Mutating a nanobody against ventricular zone expressed PH domain containing 1

A lone phenylalanine stands out among the many polar residues of a mostly helical site on the target, ventricular zone expressed PH domain containing 1. The binder is a nanobody with three binding loops, CDR1 to CDR3. Every structure and every shift in binding here comes from prediction, not measurement.

Target sequence: MHQLFSLVLGQRDLSRAGDLFSLEDVDIEDCLSQALDQIKAISCSADYLTSDNDQAVVEICITRITTAIRETGSIEKHSAALVALWESCLEHKLTPPGESTEDTPHAKIASDITSCILQNYSCPSVMTLAVPVAVRFLQRGNKELSRNMSSYLSLAAMAKADLLSDHAEAVTLSVLGEMFCRAVVLQSFSR

Starting nanobody: QVQLVESGGGMVQPGGSLRLSCAASGFTVKKNWMSWVRRAPGKGPEWVSTISSFIGETYYADSVKGRFTISRDNAKNTLYLQMNSLKPEDTALYYCARSRGGFFDILFFEHWGQGTQVTVSS

Predicted complex (target, then binder):
């Protein structure tokens, strides 16, 4: 893994996390899966929910990683690690307690990864991994994650309907509620 | 609850500048992706600019790139849009919104303000 990524993630060094944006995308592209795996370990630790430092480090690193994936077109190379982190968020609270309007820390991780998945809705290797997880987010996500999953699944269905056959009922119900809005949104992101 | 209040709009001649503000309450601006959206007369909403949570990476629509600058003041929990070299086609009602990570389409945005009017004319 790139030395700066190792330092930032290994030592939870928030003071150096912004320096990741001074690196070239091509210099870090090969380590993004390892970085995602380490983020998963940090976000699953018992201390994560009470550590503002670790939450900020994770958010900055995810932003750097998803930017690099977008700029290099490398999602297929990292999709397994990306979806594994995304799926791990389902083991944690995604709905804020009471009247809170702030997303839970794991809902923020899930949303950041969702945008990357959605930008690549027509990629079959990503779709194969992401569709089963997206269906689980429909059922277990907060309102906003569920809406985003409806949009993703509807676009995936338009691109390759046979990958959704095992989930047809859940997808069909979600799509009918989101049909017009979804097409506009994902057309903008596919650029 | 969540409230976003835009201000700083007005009338300006082509080539002029304005700075829009968006005061946020009920959540922390630094911890959220924040966006500006505009609605021109007789048109649908158009995404303008986004700033990411924490690090503050900035993103712009092609139509405003190089002319507009999104920023925030985390101590005041306030989002800004500096608009330079304004054109008649920038005439619109400008809204701030809490958005989602990496989403630049308005359909994924949550919580909106009332908007502030910007009018660019001779």
């Amino acid at each position: 893994m790139h030395q700066l990524f190792s330092l930032v993630l290994g030592q939870r060094d928030l003071s150096r996390a912004g320096d990741l944006f001074s690196l070239e995308d091509v210099d870090i592209e090969d380590c993004l899966s390892q970085a995602l795996d380490q983020i998963k370990a940090i976000s699953c630790s018992a201390d994560y929910l009470t550590s503002d430092n670790d939450q900020a480090v994770v958010e900055i690193c995810i932003t750097r990683i998803t930017t690099a994936i977008r700029e290099t077109g490398s999602i297929e190379k990292h999709s397994a690690a990306l979806v594994a982190l995304w799926e791990s968020c389902l083991e944690h609270k995604l709905t804020p307690p009471g009247e809170s309007t702030e997303d839970t820390p794991h809902a923020k991780i899930a949303s950041d990864i969702t945008s990357c998945i959605l930008q690549n809705y027509s990629c079959p290797s990503v779709m194969t991994l992401a569709v089963p997880v997206a269906v689980r987010f429909l059922q277990r996500g907060n309102k906003e994650l569920s809406r985003n999953m409806s949009s993703y699944l509807s676009l995936a269905a338009m691109a390759k309907a046979d990958l959704l056959s095992d989930h047809a009922e859940a997808v069909t119900l979600s799509v009918l509620g989101e049909m017009f809005c979804r097409a506009v949104v994902l057309q903008s992101f596919s650029r | 609850q969540v409230q976003l209040v835009e201000s700083g709009g007005g009338m300006v001649q082509p080539g002029g500048s304005l700075r829009l503000s968006c005061a946020a309450s009920g959540f922390t601006v630094k911890k959220n992706w924040m966006s500006w959206v505009r609605r021109a007369p007789g048109k649908g909403p158009e995404w303008v600019s986004t700033i990411s949570s924490f690090i503050g990476e900035t993103y712009y629509a092609d139509s405003v790139k190089g002319r507009f600058t999104i920023s925030r003041d985390n101590a005041k929990n306030t989002l800004y849009l500096q608009m330079n070299s304004l054109k008649p086609e920038d005439t619109a009602l400008y809204y701030c919104a809490r958005s989602r990570g990496g989403f630049f389409d308005i359909l994924f945005f949550e919580h909106w303000g009332q908007g502030t009017q910007v009018t660019v004319s001779s």

Numbering runs sequentially along each chain, following no antibody scheme. Each variant is made from the working design, the best nanobody so far, and compared with it.

Is the variant with K to Y at position 31 worse at binding than the starting design? Yes, it is predicted to be far worse. In CDR1, K31 makes a backbone hydrogen bond to target K108. The variant cannot be placed reliably on the target, so contacts cannot explain the loss.

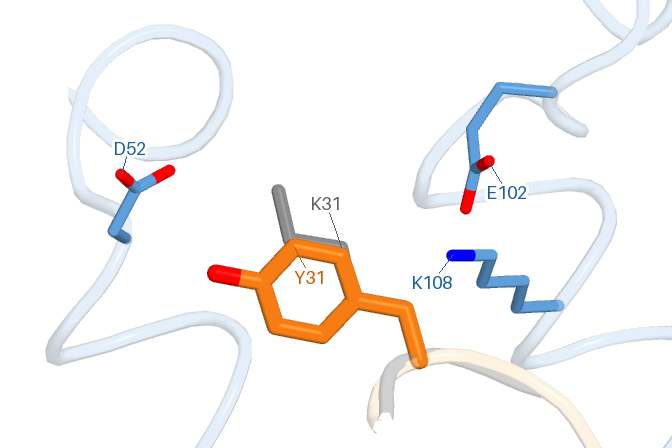
K to Y at position 31, overlaid on the earlier pose, with the old side chain gray, the new one orange and target D52, E102 and K108 blue. Only one of the repeated predictions is pictured each time, with dashes for its possible hydrogen bonds; the text follows the consensus of the predictions, so the two can differ.

What does F to Y at position 54 do to affinity? It raises predicted affinity greatly, and this variant becomes the working design. Either ring at this CDR2 position rests against target A56, E59 and I60, while binder S53 loses its hydrogen bond to target E59. Tyrosine's hydroxyl may suit this partly polar patch, though no new contact accounts for the gain.

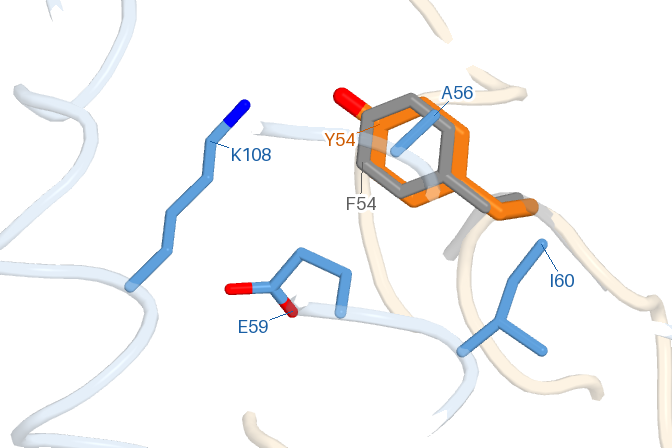
F to Y at position 54, with target A56, E59, I60 and K108.

How would binding shift with R to S at position 100 and F to Y at position 103? It is predicted to strengthen, and both CDR3 mutations are carried forward. Binder R100 forms salt bridges with target D103 and E144, whereas the small serine hydrogen-bonds to target N148. The binder's ring at 103 stays against target S115 and L118 and trades T114 for Q119, a plausible neighbour for a hydroxyl. Neither mutation can be credited alone.

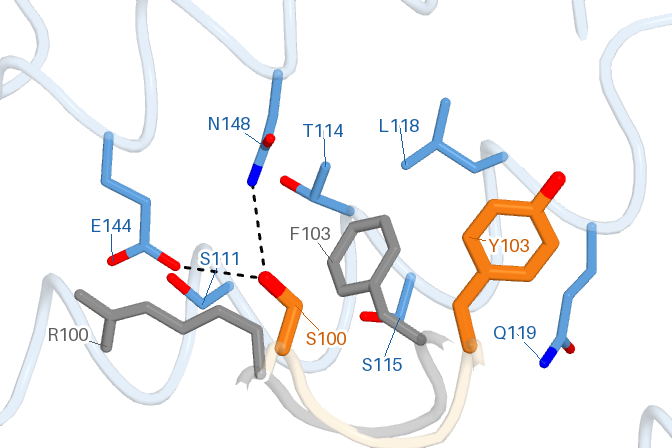
R to S at position 100 and F to Y at position 103, with target S111, T114, S115, L118, Q119, E144 and N148.

Is a variant with Y to L at position 54 and L to I at position 107 likely to gain or lose affinity? It is expected to lose a great deal. Binder Y54 covers target A56, E59 and I60, while L107 in CDR3 touches target R182 and makes a backbone hydrogen bond to R147. The variant has no dependable modelled position. Losing the flat ring may matter, but so may the altered branching at 107.

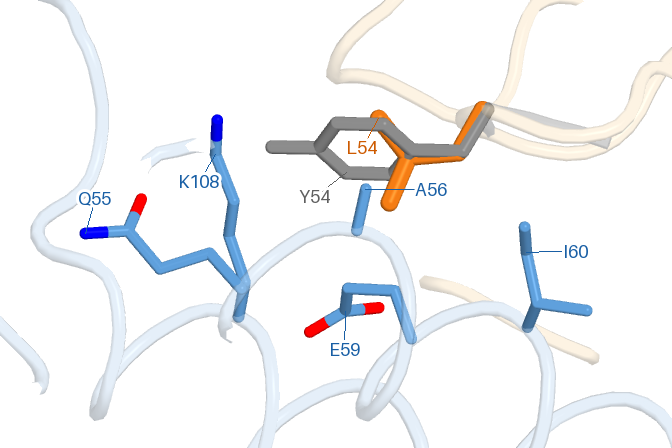
Y to L at position 54, overlaid on the earlier pose, with target Q55, A56, E59, I60 and K108.

Should I to P at position 106 be considered a downgrade? No, it is a predicted upgrade, and it joins the working design. Neither residue at this CDR3 position keeps a stable contact with the target. Nearby, binder S100 settles against target S111 and gains backbone and side-chain hydrogen bonds to S115, while binder G101 loses its bond to that serine. Proline restricts the backbone, so it may help by shaping the loop.

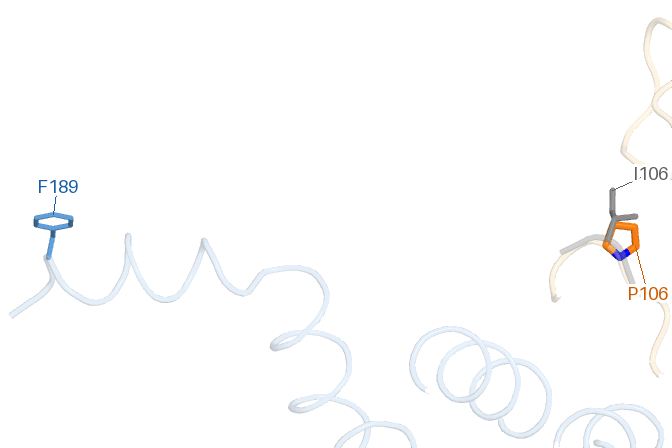
I to P at position 106, with target F189.

Is the effect of K to R at position 30 on affinity positive, negative or null? About null in the prediction, so K30 stays. Both side chains are positive, and neither engages the target consistently from this spot in CDR1. Contacts change elsewhere, including loss of the salt bridge from binder R98 to target D103, with little net effect.

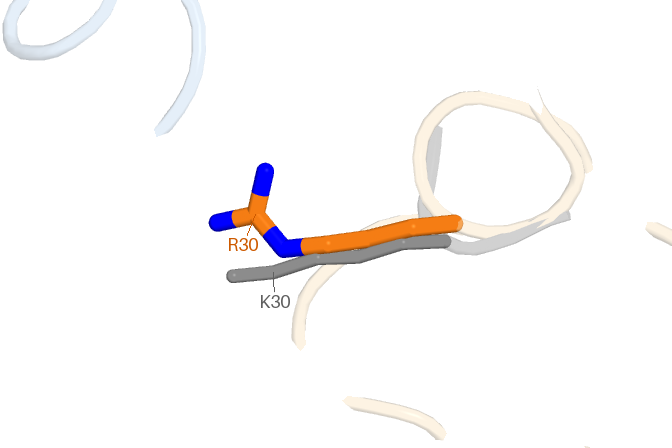
K to R at position 30, with no target residue near enough to draw.

Does the variant with S to P at position 53 and S to D at position 100 bind worse than the working design? Yes, its predicted binding is far worse. In CDR2, S53 grazes target E59, whereas the proline brushes target N148 in a shifted pose. The aspartate gives up serine's bonds to target S115 for a salt bridge with R147, and CDR1 loses hydrogen bonds to target E102 and K108. The new charge pair apparently cannot make up for the displacement, which either mutation could cause.

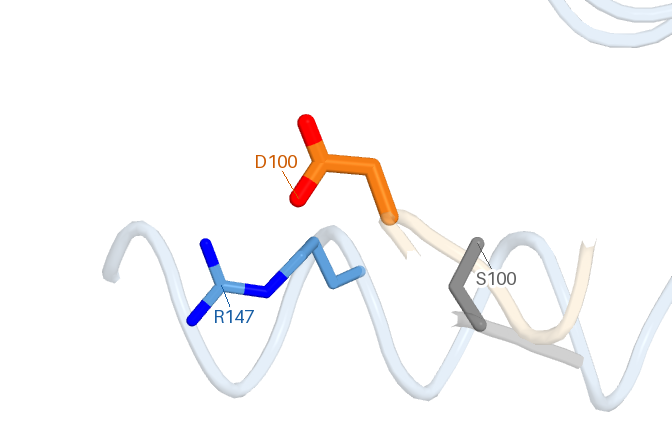
S to D at position 100, with target R147 and the old binder overlaid on the new pose.

What does G to M at position 26 do to affinity? It leaves predicted affinity about where it is, and G26 stays. The backbone hydrogen bond from this CDR1 position to target T101 survives, as suits a bond that needs no particular side chain. Binder F27 gains contact with target E102, to no evident benefit.

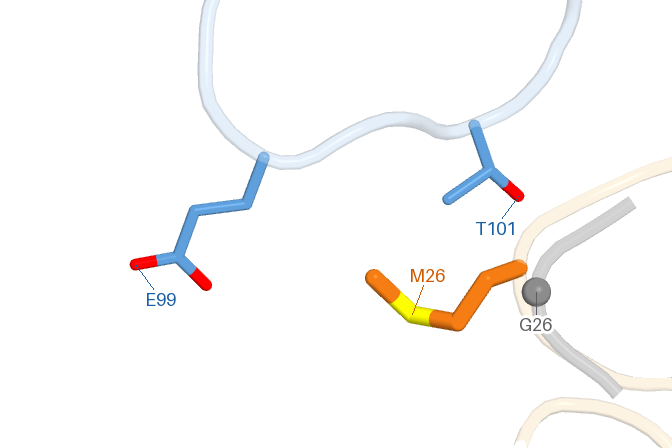
G to M at position 26, with target E99 and T101.

How would binding shift if the binder took on E to Y at position 110? It is expected to hold about level, so E110 remains. This CDR3 glutamate lies near the like charges of target D103 and E144. Tyrosine removes that repulsion, hydrogen-bonds to the aspartate and still touches the glutamate. However, binder K31 loses its backbone bond to target K108, which may offset the better local chemistry.

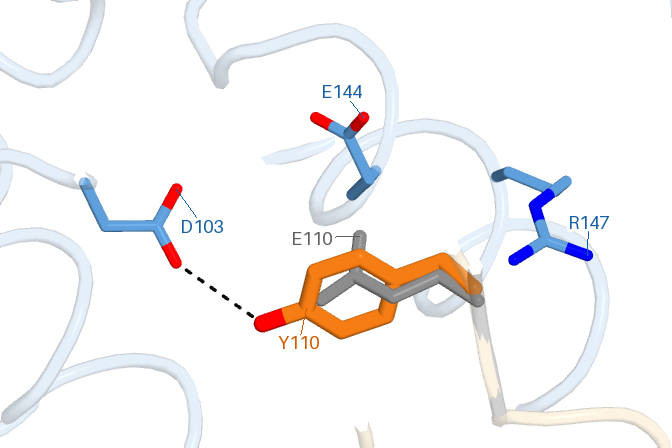
E to Y at position 110, with target D103, E144 and R147.

Is the variant with Y to T at position 103 likely to gain or lose affinity? It is predicted to lose affinity. Binder Y103 spreads across target S115, L118 and Q119, while threonine only skims S115 and is probably too short to replace the ring. Binder S100 also loses its hold on target S111 and S115.

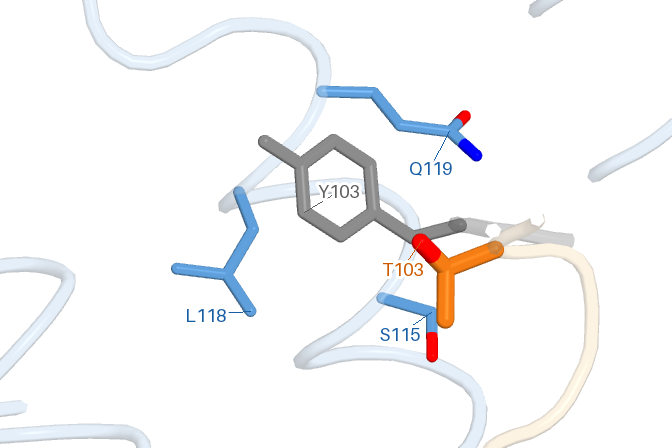
Y to T at position 103, with target S115, L118 and Q119.

Would Y to R at position 103 count as a downgrade? Yes, a large one by prediction. Arginine leaves the tyrosine's patch to lie against target T63 and form a salt bridge with D112. The nanobody shifts, pulling its Y54 off target E59 and I60 and its I55 off target F21. A flexible, charged chain seems a poor substitute for a ring beside the target's nonpolar L118.

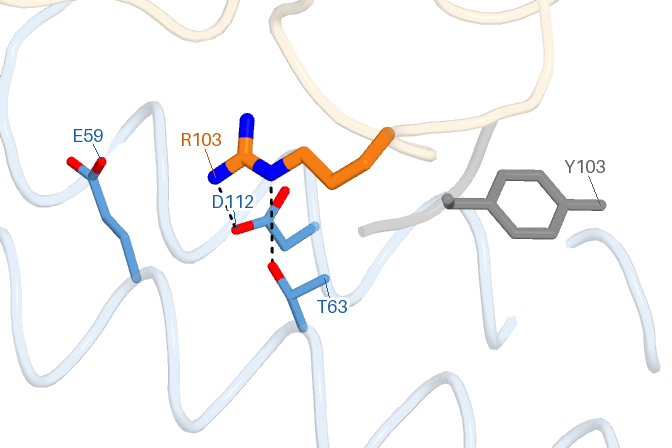
Y to R at position 103, with target E59, T63 and D112 and the old binder overlaid on the new pose.

Is the effect of S to Y at position 53 positive, negative or null? The computed effect on affinity is strongly negative. Tyrosine presses against target E59, which serine hardly reaches. Meanwhile binder Y54 loses contact with that glutamate, and binder S100 loses its bonds to target S115. The added bulk probably crowds the neighbouring ring.

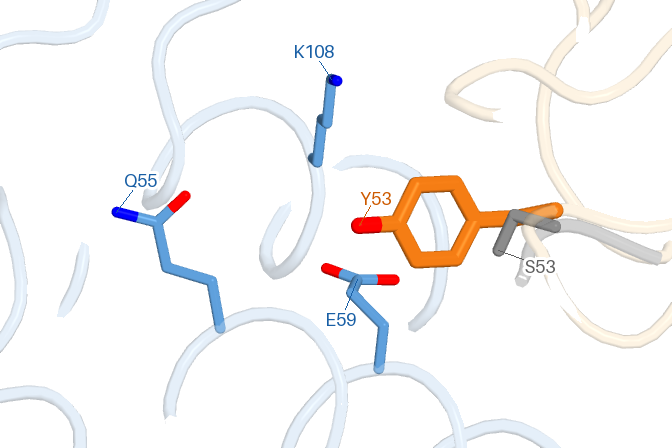
S to Y at position 53, with target Q55, E59 and K108.

Is the variant with S to H at position 100 and F to W at position 109 worse at binding? Yes, it is modelled as worse. Histidine still touches target S111 but hydrogen-bonds to E144 instead of S115. Further along CDR3, F109 makes a backbone hydrogen bond to target R147, whereas tryptophan only brushes target E144 and R147. Either larger side chain might disturb the loop, and new backbone bonds elsewhere do not appear to compensate.

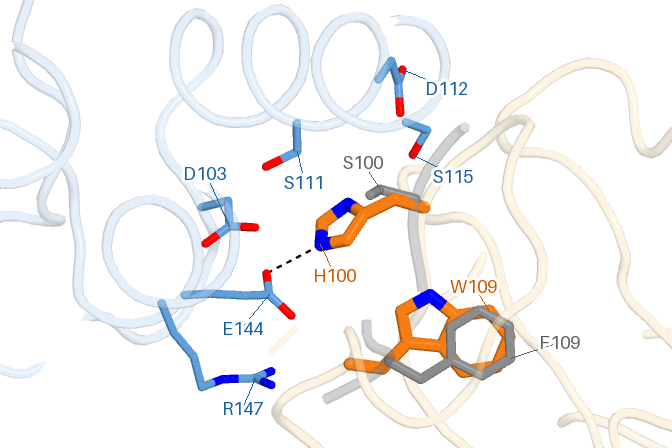
S to H at position 100 and F to W at position 109, with target D103, S111, D112, S115, E144 and R147.

What do W to R at position 33 and Y to I at position 54 do to affinity? Together they reduce predicted affinity. In CDR1, W33 leans on target T63, while arginine hydrogen-bonds to it and pairs with target D112. Isoleucine touches target D52 and A56, leaving tyrosine's contacts with E59 and I60 behind. The pose moves, and binder I55 and E57 come off target F21. Lost packing may outweigh the new polar bonds, though the two mutations cannot be separated.

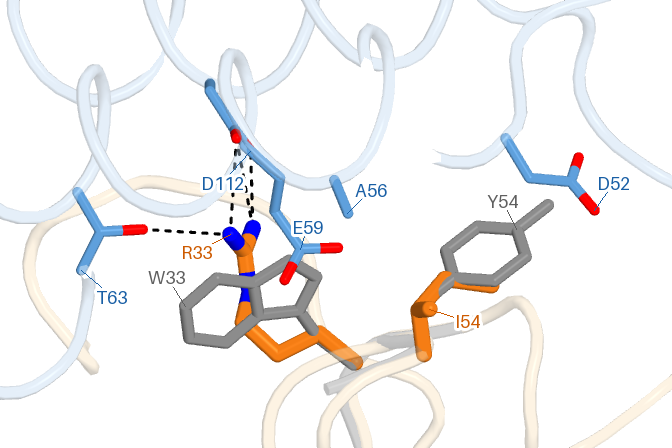
W to R at position 33 and Y to I at position 54, with target D52, A56, E59, T63 and D112 and the old binder overlaid on the new pose.

How would binding shift with I to Y at position 55? It is predicted to stay much the same, and I55 is kept. This CDR2 isoleucine sits against target F21 and I60. Tyrosine preserves both contacts and adds target G18, suggesting that either side chain covers this nonpolar patch adequately.

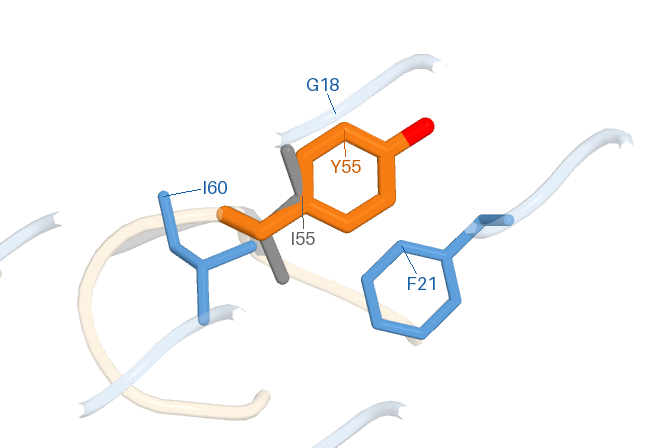
I to Y at position 55, with target G18, F21 and I60.

Is a variant with S to T at position 100 and G to Y at position 101 likely to gain or lose affinity? A large loss is predicted. Threonine turns to target E144, abandoning serine's contacts with S111 and S115. The new CDR3 tyrosine occupies that surface and hydrogen-bonds to target T66, where glycine only grazes target D112 and S115. Binder F109 also loses its backbone bond to target R147. The loop may have to rearrange to fit the bulk, but neither mutation is tested alone.

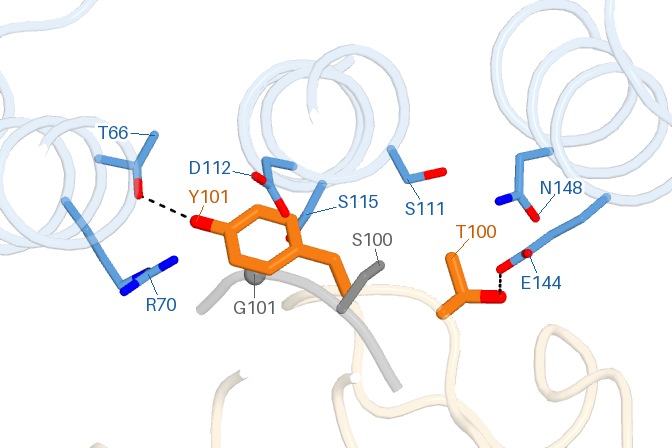
S to T at position 100 and G to Y at position 101, with target T66, R70, S111, D112, S115, E144 and N148.

The best design overall carries F to Y at position 54, R to S at position 100, F to Y at position 103 and I to P at position 106. It is predicted to bind far better than the start, with a confidently modelled interface.

Its sequence: QVQLVESGGGMVQPGGSLRLSCAASGFTVKKNWMSWVRRAPGKGPEWVSTISSYIGETYYADSVKGRFTISRDNAKNTLYLQMNSLKPEDTALYYCARSSGGYFDPLFFEHWGQGTQVTVSS

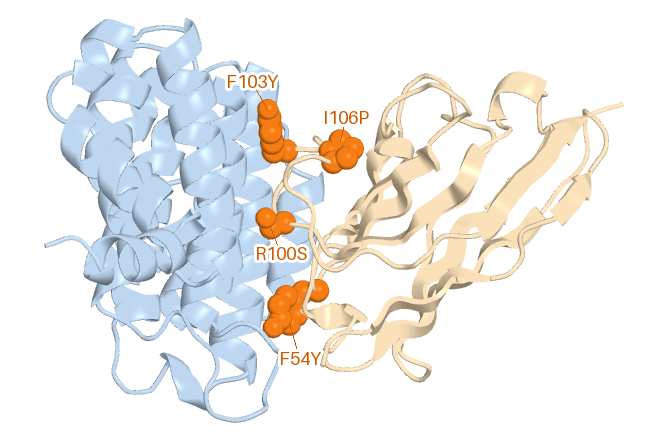
The whole final complex, with the target pale blue, the binder pale orange and side chains that differ from the start as orange spheres.

For this target, the predictions favor two aromatic anchors on the binder: Y54 against target A56, E59 and I60, and Y103 against target S115, L118 and Q119. Binder I55 covers the target's lone phenylalanine at the site, F21, while binder F108 meets target L118 and L155. Hydrogen bonds from CDR1 hold the target loop at T101 and E102.

Around these anchors, the predictions favor a small serine at binder position 53 and a proline at 106. They also lean toward keeping binder S100 and G101 small, although that evidence comes only from paired mutations. Binder positions 26, 30, 55 and 110 tolerate the substitutions tried. The changes to avoid are removing either anchoring ring, crowding it with a bulky neighbour, and gaining a salt bridge at the cost of the overall pose.